# Side-chain swaps in a nanobody against a Eubacteriales methyltransferase

The target was a methyltransferase from Eubacteriales, possibly a single domain of it. The site lay across strands and adjoining loops, combining hydrophobic residues with charged ones. All structures and outcomes described here are predictions from a structural model, plausible but unverified by measurement.

Target sequence: MKKILIEVVCAATAKSYEFLLPAQMSVGVARKKIIEQIIAYEENEDLFQGTETILFCDMEQKEILNEKFTLEESGIYGGNRLILI

Starting nanobody: QVQLQESGGGLVQAGGSLRLSCAASGIDYEILGMAWYRQTPGKQRERIAIIMRRRSEHYVDSVKGRFTISRDDAKNTMYLQMNSLIPEDTAVYYCNLYFLEGRRYAEFWGRGTQVTVSS

A model of the two together, with the target as the first chain:
């Protein structure tokens, strides 16, 4: 199982986080997992309260990621910076 | 320094249309995307539309099909075409610029423009 190291910027916290995720994980699953882990790390269950939609974007490709594609299918091979906005 | 100036707001009857503009100046950064937010008194500011540098777009359900975001890169100007307006669209509308400062993510905000939709 190929894993990739991903840097994720969270606009809500203005911080970056690193995740080691399977390349074949779907973007939708990765998004949910990353959000849950950021909430846990920040110890703030209300971190995204009032946020209508949290978009998962690739900062290098400057696109919103499609939740049905895998990380690999989305062109995320490691070294990409992603952002939750 | 970056400045964002919204225009095109005002009073309109329900069913009408408005086109908002956001002119950006002083940009010396790599742009990630641009967005429109709106805010009613006592509520949190809500992102209603975004257009990324590579042109992917997202709209919240309440405006989908009625509002269209666009941009003119030659003029550094973003637009929001607002059709079929309803009183619930009454709010202050803000433009927002997402940019990269080296490895850092940052945002600039406009001062806002009032849109009032009368029944």

Residues are numbered sequentially along each chain, rather than by an antibody scheme. Every swap was made in the binder, and each mutant was compared with the best design so far, initially the starting nanobody.

## 1. S56K and Y105V

Binder S56, in CDR2, grazed target E63 and I64, while Y105, in CDR3, lay against target V9, A11, I83 and I85. The mutant ranked far lower. It had no reliable pose. Valine may have been too small for that hydrophobic patch, though the lysine could also have been responsible.

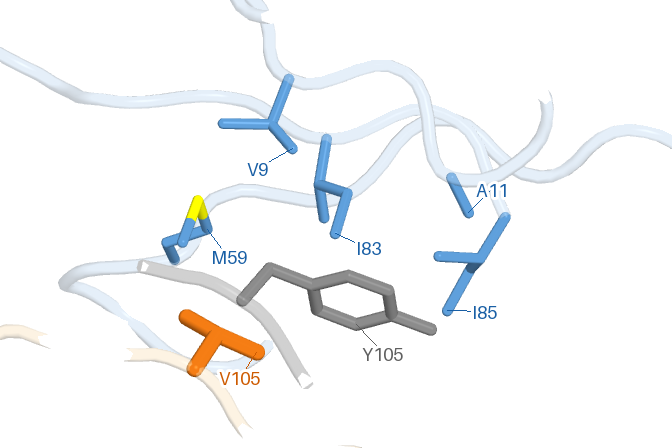
Y105V overlaid on the earlier pose, with the old side chain gray, the new one orange and target V9, A11, I83 and I85 blue. The close-ups each come from a single predicted structure, whose polar contacts are dashed; the discussion ignores those that don't recur across predictions.

## 2. L32W

In CDR1, binder L32 rested against target M59 and K62. Tryptophan was disfavored by the calculation. The model could not place the binder with confidence, perhaps because the large indole did not fit the space that leucine had occupied.

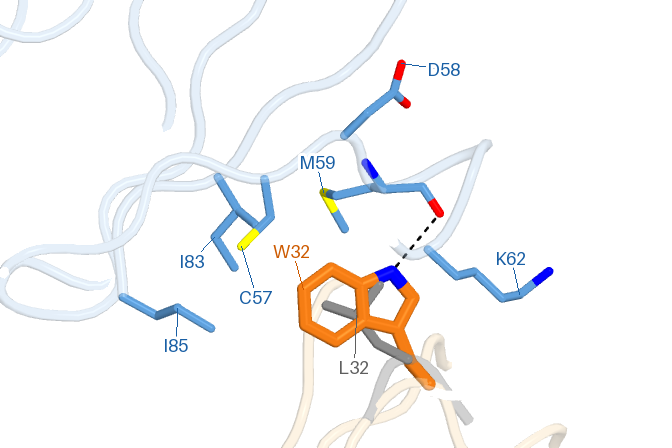
L32W near target C57, M59, K62 and I83.

## 3. R54G

Binder R54, in CDR2, leaned on target K62, and their backbones shared a hydrogen bond. With glycine, the modelled interaction became much stronger, and this mutant became the best design so far. The backbone bond survived, and binder S56 gained a backbone hydrogen bond to target E63. Glycine probably let the loop settle more comfortably, while also removing a positive charge beside the lysine.

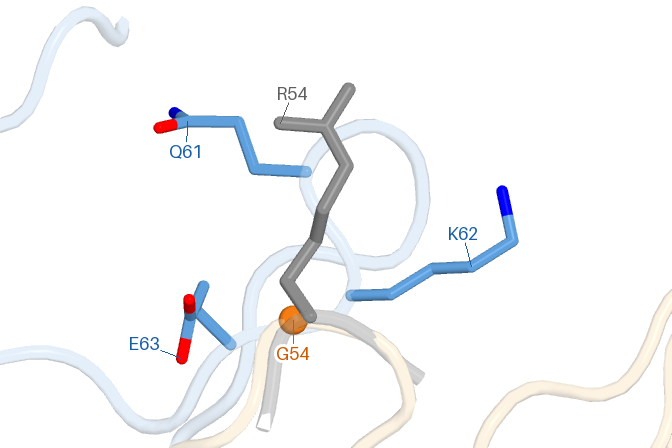
R54G beside target Q61, K62 and E63.

## 4. G54R and E57K

Binder G54 made the backbone bond to target K62, and E57, also in CDR2, only brushed target I64. The calculation strongly disfavored the pair. The binder adopted another pose, with R54 against target T53 and K57 making no lasting contact. Restoring arginine undid the earlier gain, but the starting design had held its pose with R54, so the charge reversal may have contributed.

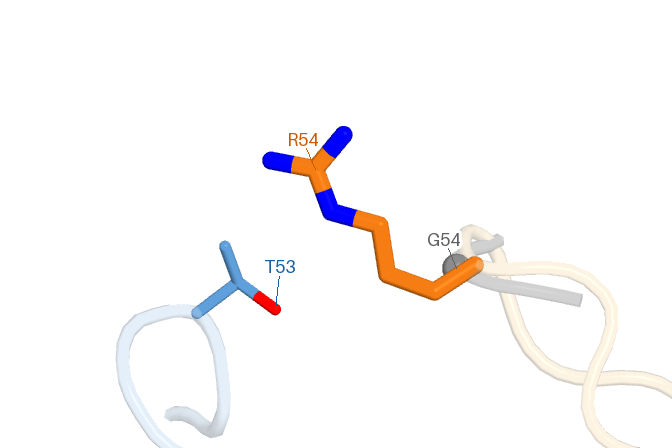
G54R near target T53, with the old binder overlaid on the new pose.

## 5. R55G

Binder R55, in CDR2, made only slight contact with target E63. Replacing it with glycine was expected to hurt considerably. The pose changed, and G55 had no steady partner. So light a contact does not explain the loss, although consecutive glycines may have left the loop too flexible.

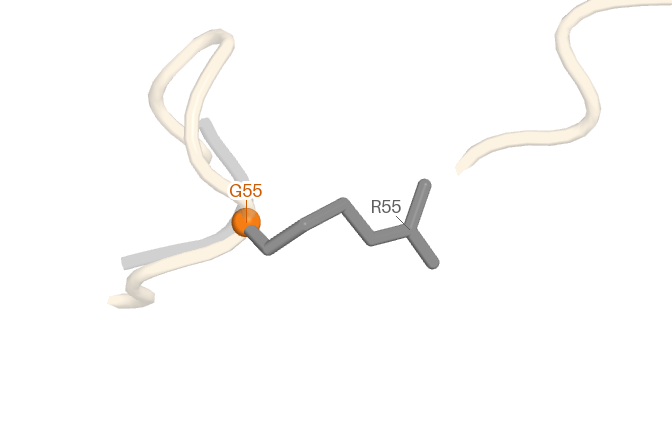
R55G, with the old binder overlaid on the new pose and no target residue close enough to draw.

## 6. M52E

Binder M52, in CDR2, nestled among target C57, K62, E63 and I64. The glutamate mutant ranked much lower. No dependable pose emerged, plausibly because a carboxylate is costly to bury where a flexible, nonpolar side chain had fitted.

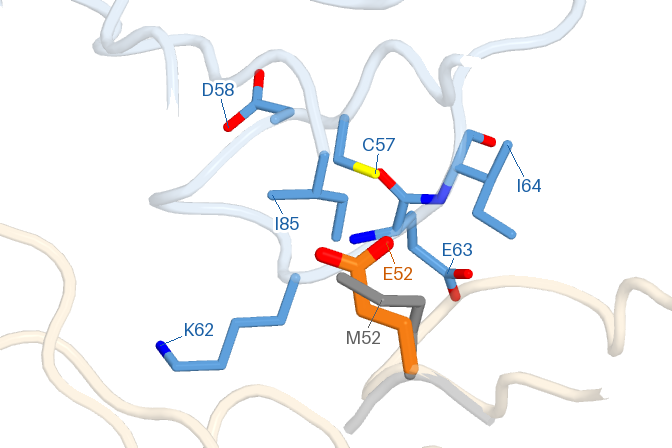
M52E overlaid on the earlier pose, near target C57, K62, E63 and I64.

## 7. M52Q and G102E

The same methionine, seated against target C57 and K62 through I64, was swapped together with CDR3 residue G102, which skimmed target R81. The modelled interaction weakened sharply. Placement was again uncertain. Glutamine is uncharged, so polarity itself may suit position 52 poorly, but the effect of G102E could not be separated.

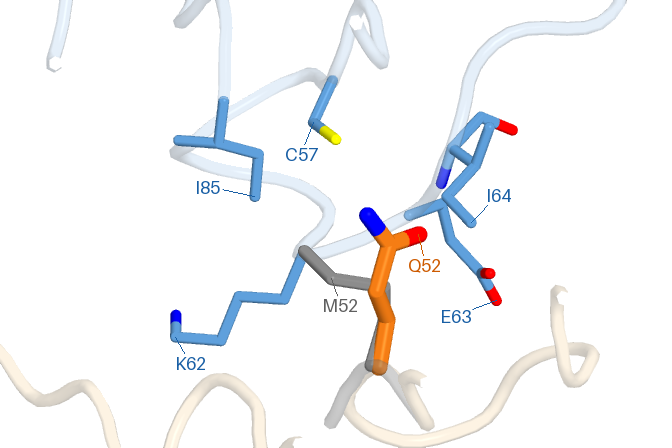
M52Q overlaid on the earlier pose, near target C57, K62, E63 and I64.

## 8. L32F and Y105V

Binder L32 now touched target M59, K62 and I83, and Y105 covered target A11, I83 and I85. Together, the swaps were heavily disfavored by the calculation. F32 added target C57 to its contacts, whereas V105 no longer reached target I85, which binder M52 now touched. Binder R103 lost its backbone hydrogen bond to target R81. The new packing apparently failed to compensate for a less well seated CDR3.

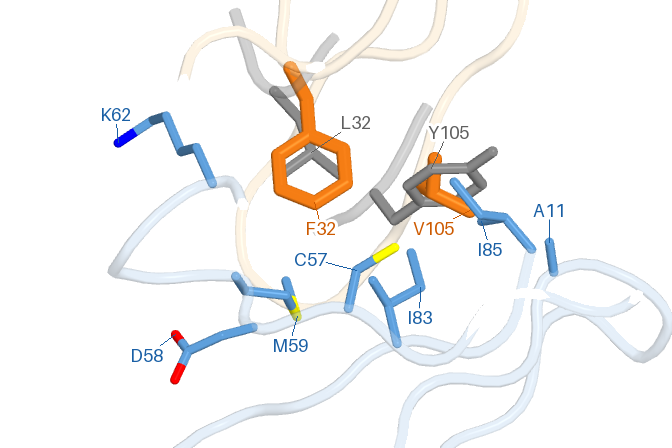
L32F and Y105V among target A11, C57, M59, K62, I83 and I85.

## 9. G54H

Binder G54 met the target only through its backbone bond with K62. Histidine here was expected to hurt greatly. The model found no convincing pose, consistent with a position that has little tolerance for a side chain.

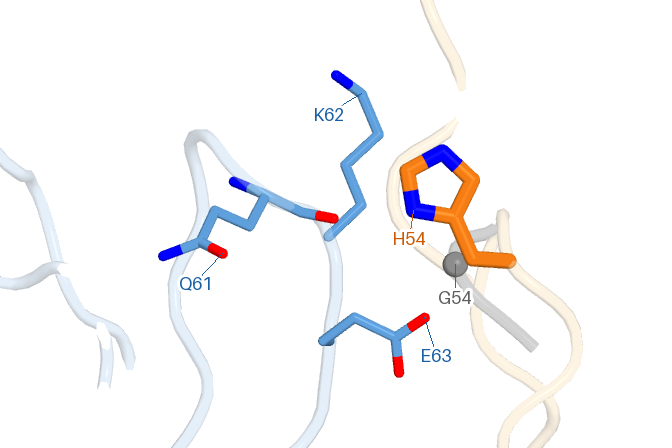
G54H beside target Q61, K62 and E63.

## 10. G54P

Proline next replaced the glycine that was hydrogen-bonded to target K62. This mutant ranked lower. The pose shifted and P54 made no stable contact. Binder L32 left target K62, and framework residues R47 and I50 left target L55. Proline restricts the backbone and lacks an amide hydrogen, either of which could have broken the pairing.

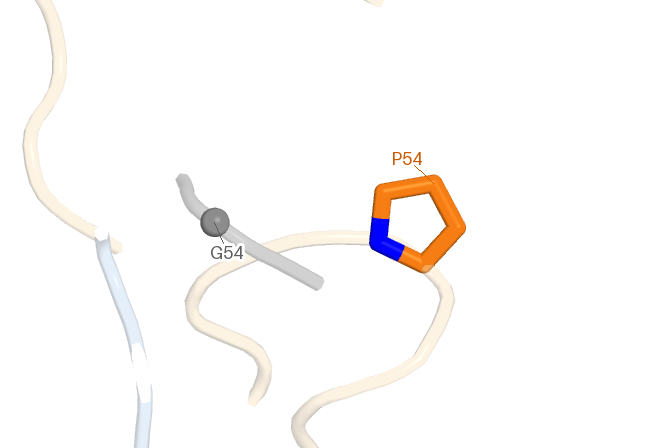
G54P, with the old binder overlaid on the new pose and no target residue within drawing range.

## 11. E30W and R53Y

Binder E30, in CDR1, formed a salt bridge with target K62, and R53, in CDR2, lay against the same lysine. The modelled interaction grew weaker. Y53 kept its contact, but W30 found no consistent partner, and binder Y105 slipped off target I85. Losing the salt bridge was a likely cause, though neither swap was tested alone.

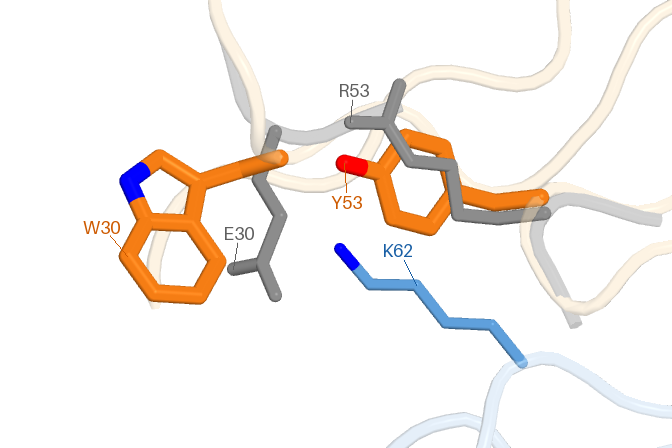
E30W and R53Y around target K62.

## 12. I31A and L32V

In CDR1, binder I31 lightly touched target K62, while L32 spanned target M59, K62 and I83. Shortening both gave a far lower ranking. A31 made no steady contact and V32 reached only K62. Binder E30 stopped packing against that lysine, R103 lost its salt bridge to target E7, and Y105 left target A11. The smaller side chains may have left a gap that unsettled both loops.

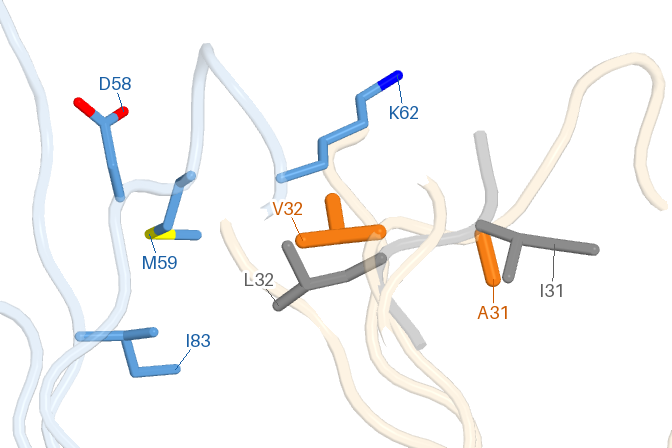
I31A and L32V near target M59, K62 and I83.

## 13. G54A and R103F

Binder G54 paired with the backbone of target K62. In CDR3, R103 formed a salt bridge with target E7 and a backbone hydrogen bond to target R81, against which it lay despite their like charges. The two swaps were expected to hurt. Both backbone bonds remained and A54 touched target E63, but the salt bridge disappeared, as did binder S56's hydrogen bonds to target E63 and I64. Either loss could account for the result.

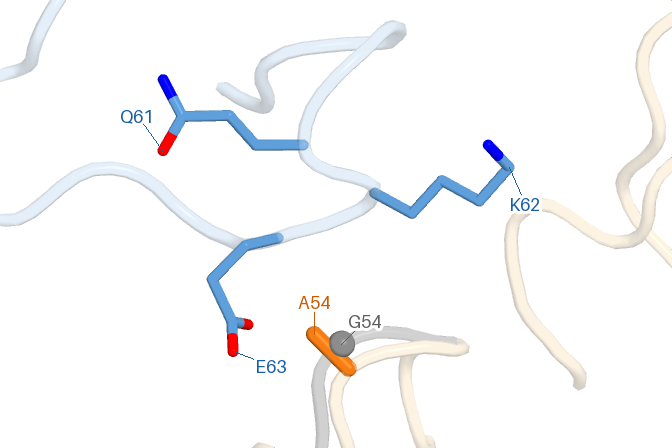
G54A beside target Q61, K62 and E63.

## 14. Y105F

Binder Y105 lay over target A11, I83 and I85. Removing its hydroxyl made the modelled interaction much weaker. In a different pose, F105 sat against target C57, K62 and I83, forming a backbone bond with K62. The hydroxyl may have helped to orient the ring, although the earlier contacts do not show how.

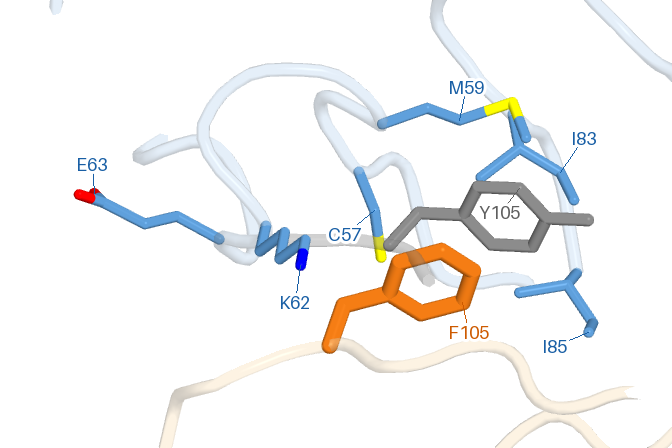
Y105F near target C57, K62 and I83, with the old binder overlaid on the new pose.

## 15. R53S and R104G

Binder R53 rested on target K62, whereas R104, in CDR3, had no regular contact. The calculation favored this mutant, which became the best design so far. S53 still touched the lysine and G104 grazed target M59 and R81, although binder Y105 lost target I85. Shedding positive charge near K62 and R81 may have helped, but neither swap could be credited individually.

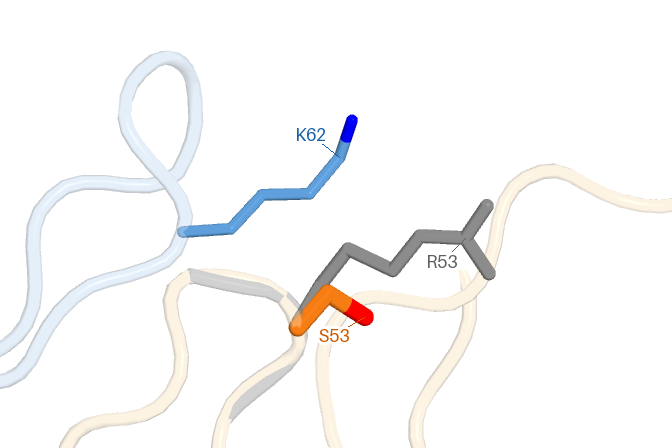
R53S beside target K62.

## 16. I31V and L32N

Binder I31 skirted target K62, and L32 contacted target M59, K62 and I83. The pair ranked far lower. V31 had no lasting contact and N32 retained only M59. Binder S56 gained packing on target E63 and Y105 on target A14, but M52 left E63, and the backbone bonds from S56 to E63 and from R103 to target R81 were lost. A polar amide probably substituted poorly for leucine between hydrophobic neighbours.

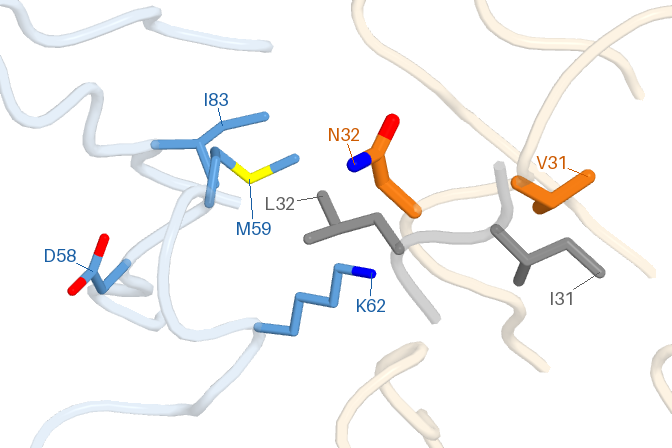
I31V and L32N near target M59, K62 and I83.

## What the predictions favor

The best design overall was mutant 15, which carried R54G, R53S and R104G and ranked far above the start, with a confidently predicted interface.

Final nanobody: QVQLQESGGGLVQAGGSLRLSCAASGIDYEILGMAWYRQTPGKQRERIAIIMSGRSEHYVDSVKGRFTISRDDAKNTMYLQMNSLIPEDTAVYYCNLYFLEGRGYAEFWGRGTQVTVSS

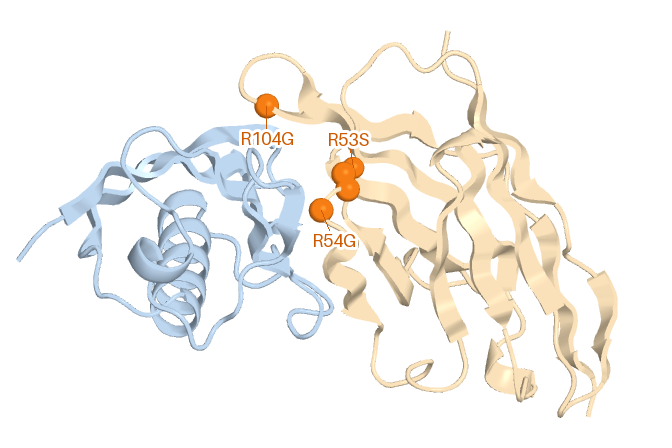
The final complex, with the target pale blue, the binder pale orange and side chains differing from the start as orange spheres.

The predictions favor a binder that surrounds target K62, with an acidic residue at 30, leucine at 32, nonpolar methionine at 52 and glycine at 54 for backbone pairing. Serine at 56 supplies hydrogen bonds to target E63 and I64. In CDR3, they favor tyrosine at 105, covering target V9, A11 and I83 and hydrogen-bonding to the A11 backbone, and arginine at 103 opposite target E7. Binder R47, H58, Y98 and L100 also contacted the target but were never varied.

Small, uncharged residues were favored at binder positions 53 and 104, as a pair. The calculations argue against polar residues at 52, larger residues or proline at 54, glycine at 55, and replacing L32 or Y105, although several of these swaps were seen only in combination.